Swapping side chains on a minibinder for a DUF2241 protein

The target is a DUF2241 domain-containing protein from leotiomyceta: MAAPAPGGTDLPTLLRSMSPTLHQSTFVWATLEGDLQQFKIQQALPHAEMLFREAEGYTLILTETVAQEMELDHTFRCRKITLNVHSSLEASGFIAAVATRLARMEMGCNCVAGYFHDHVFVPVGKEDLVMLELRAMALEQQ

The starting design is a 76-residue minibinder: DDEEYEEDDEENRELIEALKRLLEIIVKVFKRKNGGGEIDKEEIKEMFLEMLKEAYPDNGKVDVDEIFDEFMEEIQ

The two are predicted to dock like this:
């Protein structure tokens, strides 16, 4: 096969090419009120895996260590898995298939669709099960 | 000590089930590749262990060799 089709038009190809990577760090979700100019948000930004603006403030994903050092309220101790597919933000169906499979395992799925790759964040303690399931999903398409 | 059996029993059971499910898929892929004929137990094990290197690098909770052997006996 030459280059894969544009994202979302060939779900089996996207699933087959998925090569998940489990990151070593433990992450948490934090929230900070105020605008971006606030000192504490400016302190957190260089360490943020993600920043997302909400009506209540900003959601950040940080390593557990940074959140603790900064004394931030945080929740959802999780592990990050990068799916490593050649998909775009225009990909259709791929992240939905992954999220649906994880939901059947009675596991919440917190997904981040990055510019280059999709990522999933899963509860600490479930990372091995999720990695195995993602490998099974990819293998099922061969 | 009784308290060392732990919530890990449920987690270990889930891991064993996931590993056996992965093995079922591996066997199906090899049968399709070989035209539905004979499967080579050593090739299956090599693929299984190679996939575990990235998905389950610290596999001390369960005995993957024992799980493989049990699975292969179940499907003969």
């Amino acid at each position: 096969m030459a280059a894969p089709a544009p994202g979302g038009t060939d779900l089996p190809t996207l699933l087959r090419s998925m090569s998940p990577t489990l990151h070593q760090s433990t992450f948490v979700w934090a929230t900070l009120e105020g605008d971006l100019q606030q000192f504490k948000i400016q302190q957190a930004l260089p360490h943020a895996e993600m920043l997302f603006r909400e009506a209540e403030g900003y959601t950040l994903i940080l390593t557990e260590t940074v959140a603790q050092e900064m004394e931030l309220d945080h929740t959802f101790r999780c592990r990050k898995i990068t799916l490593n597919v050649h998909s775009s933000l225009e990909a259709s169906g791929f992240i939905a298939a992954v999220a649906t499979r994880l939901a059947r395992m009675e596991m919440g799925c917190n997904c981040v669709a990055g510019y280059f790759h999709d990522h999933v964040f899963v509860p600490v303690g479930k990372e091995d099960l999720v990695m195995l399931e993602l490998r099974a999903m990819a293998l099922e398409q061969q | 000590d009784d308290e060392e059996y732990e919530e890990d029993d449920e987690e270990n059971r889930e891991l064993i089930e996931a590993l056996k499910r992965l093995l079922e898929i591996i066997v199906k892929v090899f049968k399709r590749k070989n035209g539905g004929g004979e499967i080579d137990k050593e090739e299956i094990k090599e693929m299984f262990l190679e996939m575990l290197k990235e998905a389950y690098p610290d596999n001390g909770k369960v005995d993957v060799d024992e799980i493989f052997d049990e699975f292969m006996e179940e499907i003969q």

The site is mostly helical. Its nonpolar strip of L129, M131, L132, A136 and L139 is bordered by charged residues, including K126, D128, E133, R135 and E140. The binder meets it with helix 1, helix 2 and the loop after helix 2. Below, residues numbered above 100 are the target's, and the rest are the binder's.

All structures are modeled, so every effect on binding is a prediction, not a measurement. Each variant is compared with the parent, the best design so far, and its swaps carry forward only if it does better.

Variant 1 makes L19Y, R21Y and I26L in helix 1, where L19 touches L132, R21 forms a salt bridge with E133 and I26 touches L139. Does it improve binding?

Prediction: No, binding is about the same, and the parent stays. Y19 and L26 keep the old contacts, while Y21 trades the bridge for contact with A136 and a hydrogen bond to E140. E14 also loses its bridge to K126, so gains and losses may cancel.

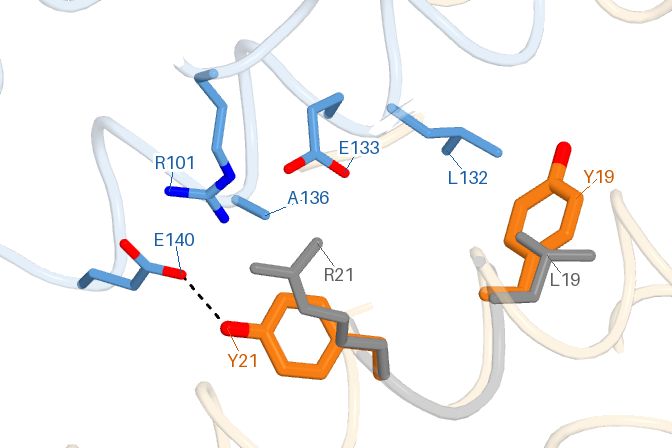
R21Y and L19Y, with old side chains gray, new ones orange and target residues, including L132, E133 and E140, blue. Only one of the repeated predictions is pictured each time, with dashes for its possible hydrogen bonds; the description keeps to bonds found in a majority of the models.

Variant 2 combines A18I in helix 1, M51I in helix 2 and A55D in the loop. A18 touches L132, M51 lies against R135 and L139, and A55 meets M131 and L132. Should you expect binding to change?

Prediction: Yes, for the better, and this becomes the parent. I18 reaches L132 and E133, I51 keeps R135, and D55 forms a salt bridge with R135. Fuller packing and the new charge pair may both help.

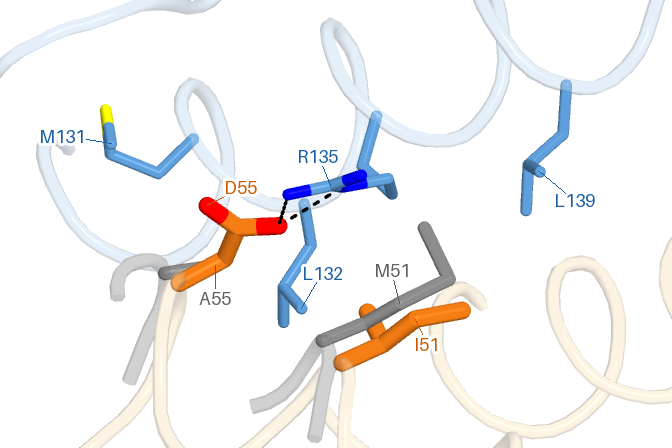
A55D and M51I beside target M131, L132, R135 and L139.

Variant 3 makes I25F, I51L and D55A. I25, in helix 1, rests against A136, L139 and E140, while I51 and D55 engage R135. Could these swaps tighten the hold?

Prediction: No, the hold is far looser. No reliable bound arrangement emerges. Phenylalanine may crowd the target helix, and alanine cannot keep the bridge to R135.

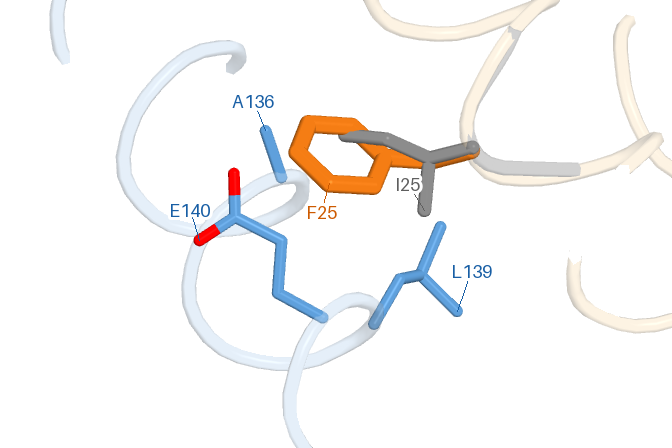
I25F laid onto the parent's pose, near target A136, L139 and E140.

Variant 4 makes R21T, I25N and R32L in helix 1. R21 pairs with E133 near the like-charged R101, I25 covers A136 and L139, and R32 hydrogen-bonds to the backbone of Q142. Does this undermine the parent's binding?

Prediction: Yes, severely. The binder's placement becomes uncertain, plausibly because the swaps remove polar links and put an amide against nonpolar surface.

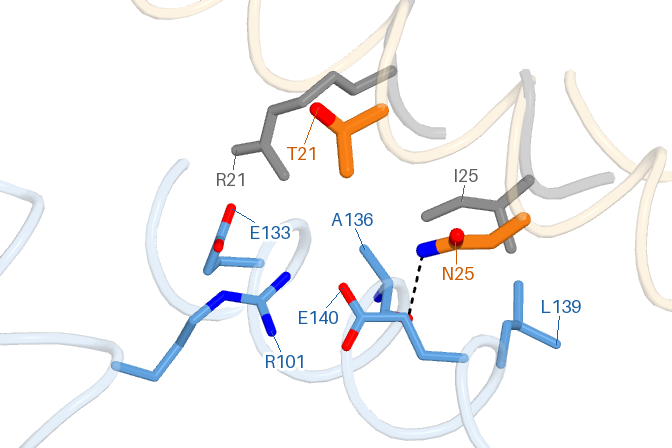
I25N and R21T with target R101, E133, A136, L139 and E140.

Variant 5 pairs I18N with I25Y. I18 touches L132 and E133, and I25 touches A136, L139 and E140. What would you expect this to do to binding strength?

Prediction: Probably weaken it greatly. The model cannot place the binder with confidence. Asparagine may be too polar for L132, and tyrosine too bulky beside A136.

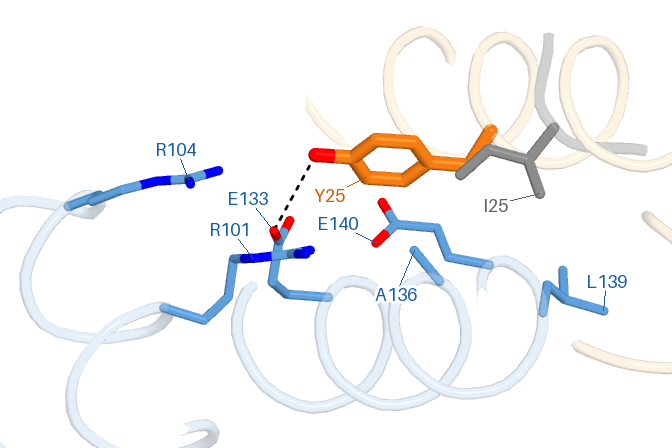
I25Y among target residues including A136, L139 and E140.

Variant 6 makes E14R and L22Y in helix 1, plus D55G. E14 bridges to K126 and touches L129, L22 meets A136, and D55 bridges to R135. Is this an improvement in binding?

Prediction: No, a large regression. There is no dependable complex to inspect, but R14 could repel K126, Y22 could crowd A136, and glycine offers R135 no charge.

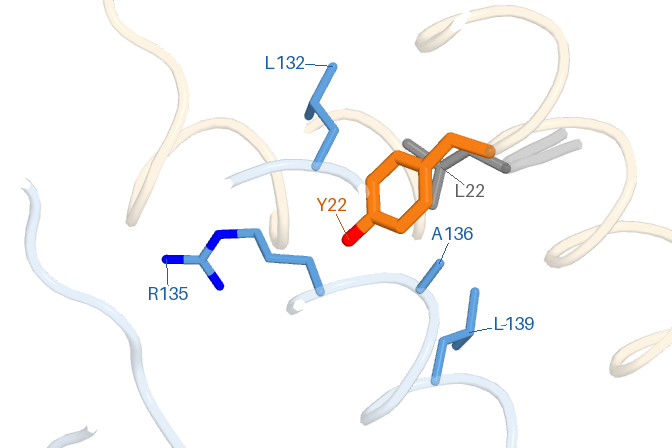
L22Y near target L132, R135, A136 and L139.

Variant 7 makes I18H, M47W and Y56H. I18 lies on L132 and E133, M47 in helix 2 grazes L139, and Y56 in the loop lies on D128 and L132. Should binding stay intact or change?

Prediction: Change, much for the worse. W47 settles against L139, but H18 shifts to L129 and H56 only brushes D128. Uncovering L132 may cost more than tryptophan adds.

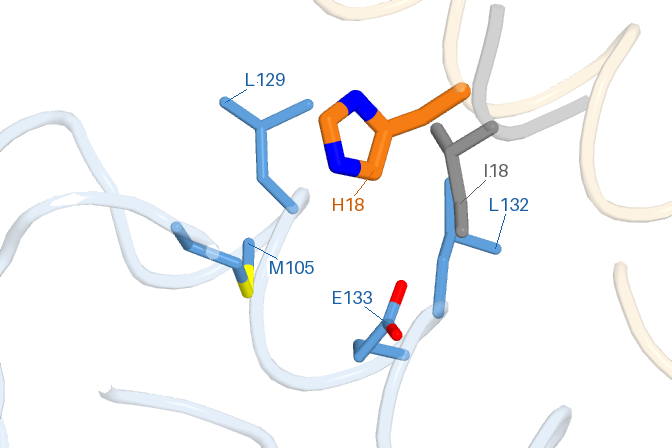
I18H with target M105, L129, L132 and E133.

Variant 8 makes L15F, M47I and E54R. L15 in helix 1 touches L129, M47 skims L139, and E54 in the loop bridges to R135. Could this give a tighter hold?

Prediction: No, a much looser one, with no trustworthy docking. Arginine at 54 may turn attraction to R135 into repulsion, and phenylalanine may fit poorly beside L129.

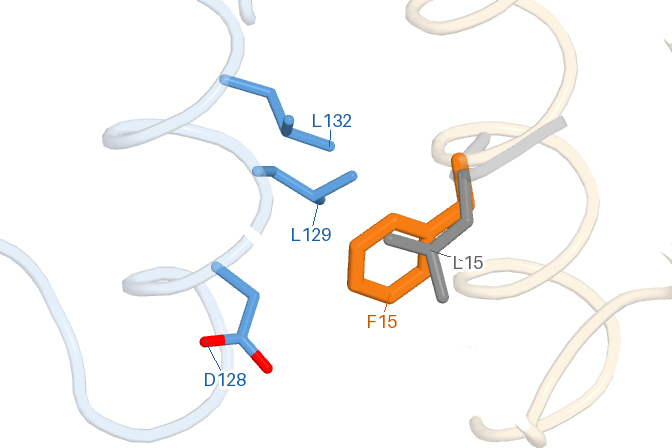
L15F beside target D128, L129 and L132.

Variant 9 makes I18T, V29S and M47Q. I18 contacts L132 and E133. V29 in helix 1 lightly brushes L139 and Q142, and M47 grazes L139. Does this undercut what the parent does well?

Prediction: Yes, badly. S29 and Q47 remain marginal, while T18 touches L129 instead of L132 and E133. Lost packing at 18 is a likely contributor, though the swap is not tested alone.

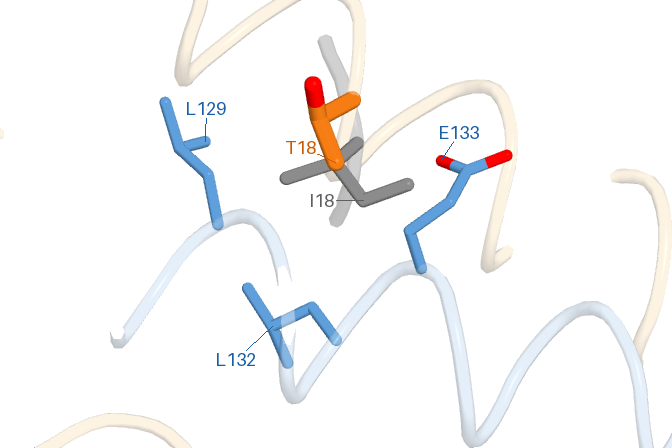
I18T beside target L129, L132 and E133.

Variant 10 makes L15I, I18Y and R32L. L15 meets L129, I18 meets L132 and E133, and R32 bonds to the Q142 backbone. What, if anything, should happen to binding?

Prediction: It probably weakens sharply. The bound position is unresolved. A tyrosine ring may not fit where isoleucine does, and leucine's side chain cannot hydrogen-bond to Q142.

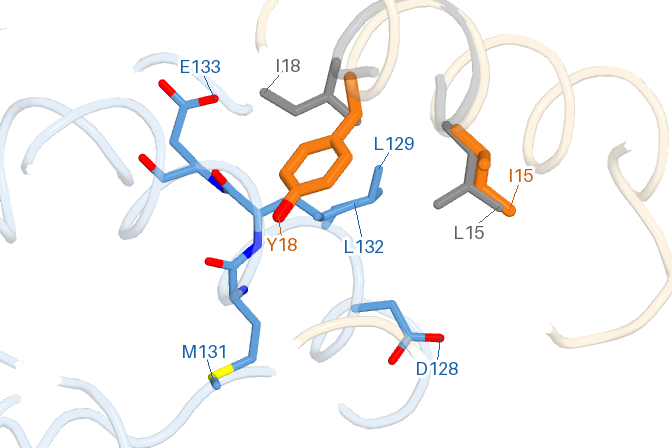
I18Y and L15I laid onto the parent's pose, near target L129, L132 and E133.

Variant 11 pairs I18Q with I25L. The isoleucines sit against L132 and E133, and against A136, L139 and E140, respectively. Does binding improve?

Prediction: No, it falls far back, and no convincing complex forms. Glutamine may suit L132 poorly, and leucine branches differently from isoleucine, but the effects cannot be separated.

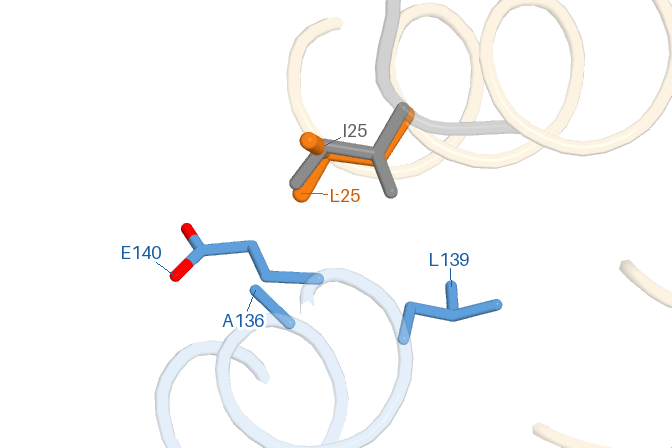
I25L facing target A136, L139 and E140.

Variant 12 pairs L52I with D55M. L52 in helix 2 just reaches L132, and D55 bridges to R135. Would you expect binding to hold steady or shift?

Prediction: Shift, heavily for the worse. With the placement uncertain, contacts offer no explanation. Methionine may give up the salt bridge without supplying a good fit in return.

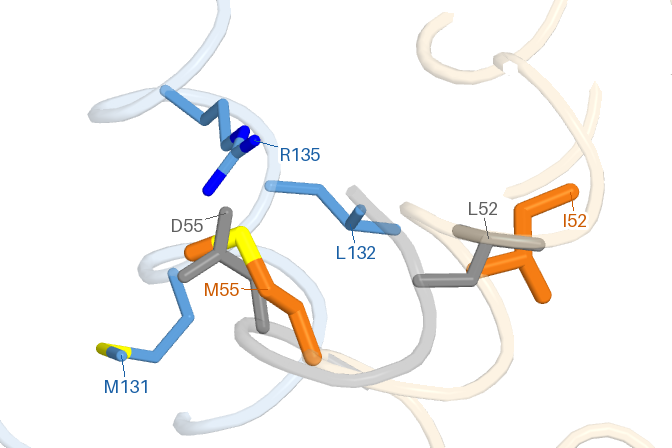
D55M and L52I near target M131, L132 and R135.

Variant 13 makes R21E, I25V and L52F. R21 pairs with E133 near R101, I25 spans A136, L139 and E140, and L52 grazes L132. Could the grip tighten?

Prediction: No, it loosens greatly. E21 faces the like-charged E133, V25 loses A136, and F52 stays peripheral. I18 also loses E133, and L19 loses L132. Repulsion in place of a salt bridge is a plausible cause.

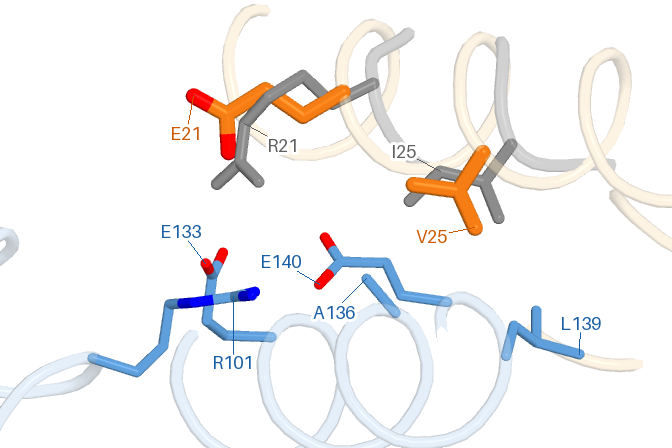
I25V and R21E with target R101, E133, A136, L139 and E140.

Variant 14 makes I25A, E54D and D55L. I25 touches A136, L139 and E140, while E54 and D55 both bridge to R135. Does this undermine the parent's hold?

Prediction: No, it builds on it and becomes the parent. A25 keeps the same neighbors, D54 has no steady contact, and L55 lies across M131, L132 and R135. V29 and M47 now rest on L139. Leucine's nonpolar packing may outweigh the lost bridges, and alanine may let helix 1 settle closer.

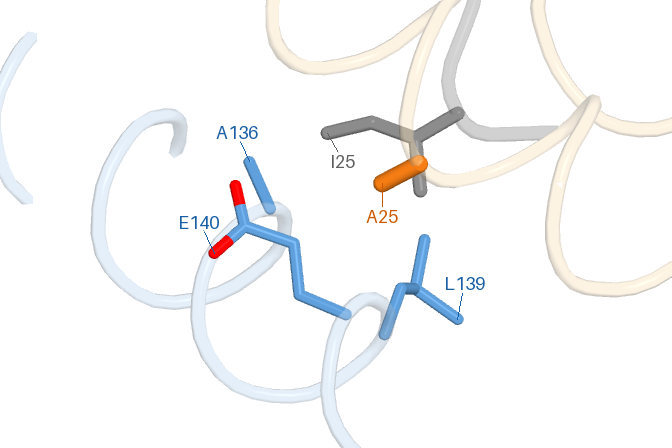
I25A facing target A136, L139 and E140.

Variant 15 makes L15V, I18A and L22M. L15 touches L129, I18 now spans L129, L132 and E133, and L22 touches A136. What do you expect of binding strength?

Prediction: Probably a steep drop. V15 only skims L129 and L132, A18 keeps just L132, and M22 moves to L132 and R135. The shorter side chains at 15 and 18 likely leave L129 poorly covered.

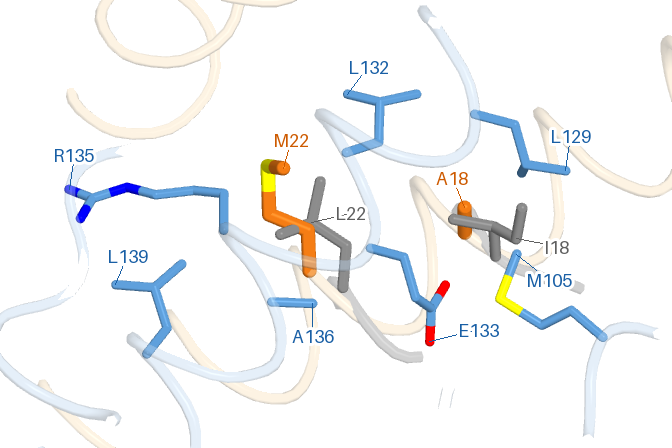
I18A and L22M near target L129, L132, R135 and A136.

Variant 16 pairs E11Y in helix 1 with I51Q. E11 has no steady partner on the target, and I51 leans on R135. Does this represent better binding?

Prediction: Yes, an improvement, and it becomes the parent. Y11 lies against L129, while Q51 touches L139 and makes a backbone hydrogen bond with R135. D54 gains a salt bridge to R135 too. Wider nonpolar coverage and better engagement of R135 may share the credit.

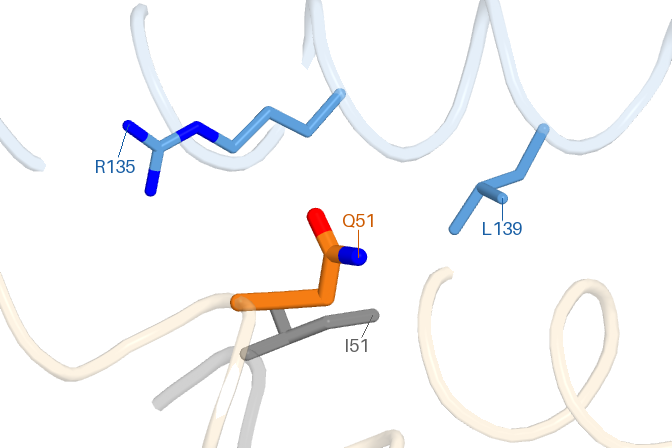
I51Q beside target R135 and L139.

Variant 17 makes I18A, V29I and D58V. I18 spans L129, L132 and E133, V29 touches Q142, and D58 in the loop has no lasting contact. Should binding be left intact or changed?

Prediction: Changed, for the worse. I29 adds L139 and V58 reaches D128, but A18 retains only L132, and Y56 loses its backbone hydrogen bond with D128. The added contacts apparently fail to repay these losses.

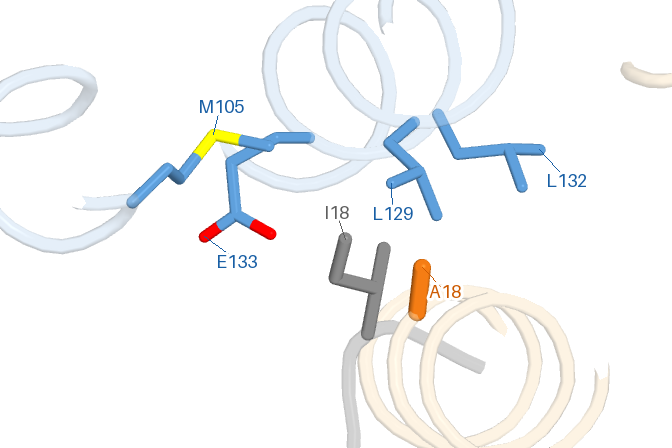
I18A with target M105, L129, L132 and E133.

Variant 18 makes E14Y, Q51I and L55N. E14 engages K126 and L129, Q51 engages R135 and L139, and L55 covers D128, M131, L132 and R135. Could the binder hold on more tightly?

Prediction: No, more loosely. Y14 turns to M105, I51 touches only R135, and N55 keeps just M131 and L132. The salt bridges from E14 to K126 and from D54 to R135 disappear, which may explain the decline.

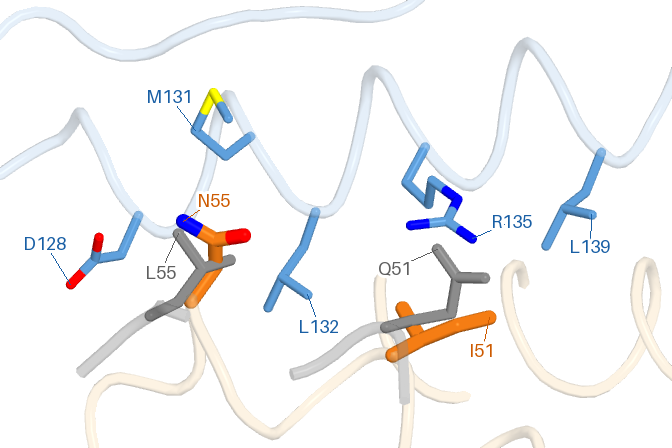
L55N and Q51I near target D128, M131, L132, R135 and L139.

The best design is variant 16, predicted to bind far better than the start, with a confidently modeled interface. It carries E11Y, A18I, I25A, M51Q, E54D and A55L.

Its sequence is: DDEEYEEDDEYNRELIEILKRLLEAIVKVFKRKNGGGEIDKEEIKEMFLEQLKDLYPDNGKVDVDEIFDEFMEEIQ

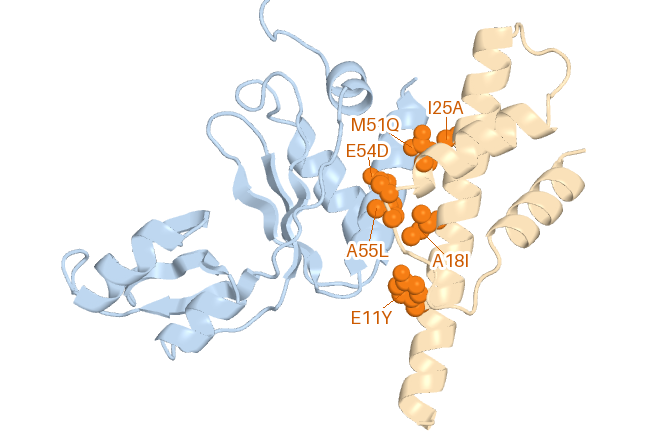
The final complex, with the target pale blue, the binder pale orange and side chains that differ from the start as orange spheres.

The predictions favor a binder that covers the target's nonpolar strip and complements the charges beside it, although grouped swaps leave each position's share uncertain. Along helix 1, they favor Y11 and L15 on L129, isoleucine at 18 across L129 and L132, leucine at 22 by A136, and a small alanine at 25 by L139. From helix 2 and the loop, they favor glutamine at 51 beside R135 and leucine at 55 over M131 and L132. At the edges, acidic residues at 14 and 54 suit K126 and R135, while arginines at 21 and 32 suit E133 and the Q142 backbone.

The predictions disfavor variants with small, polar or aromatic residues at 18, rings at 22 or 25, or reversed charges at 14, 21 or 54. Shape seems to matter as well as nonpolar character, since variants with leucine or valine at 25, or methionine at 55, also fare poorly.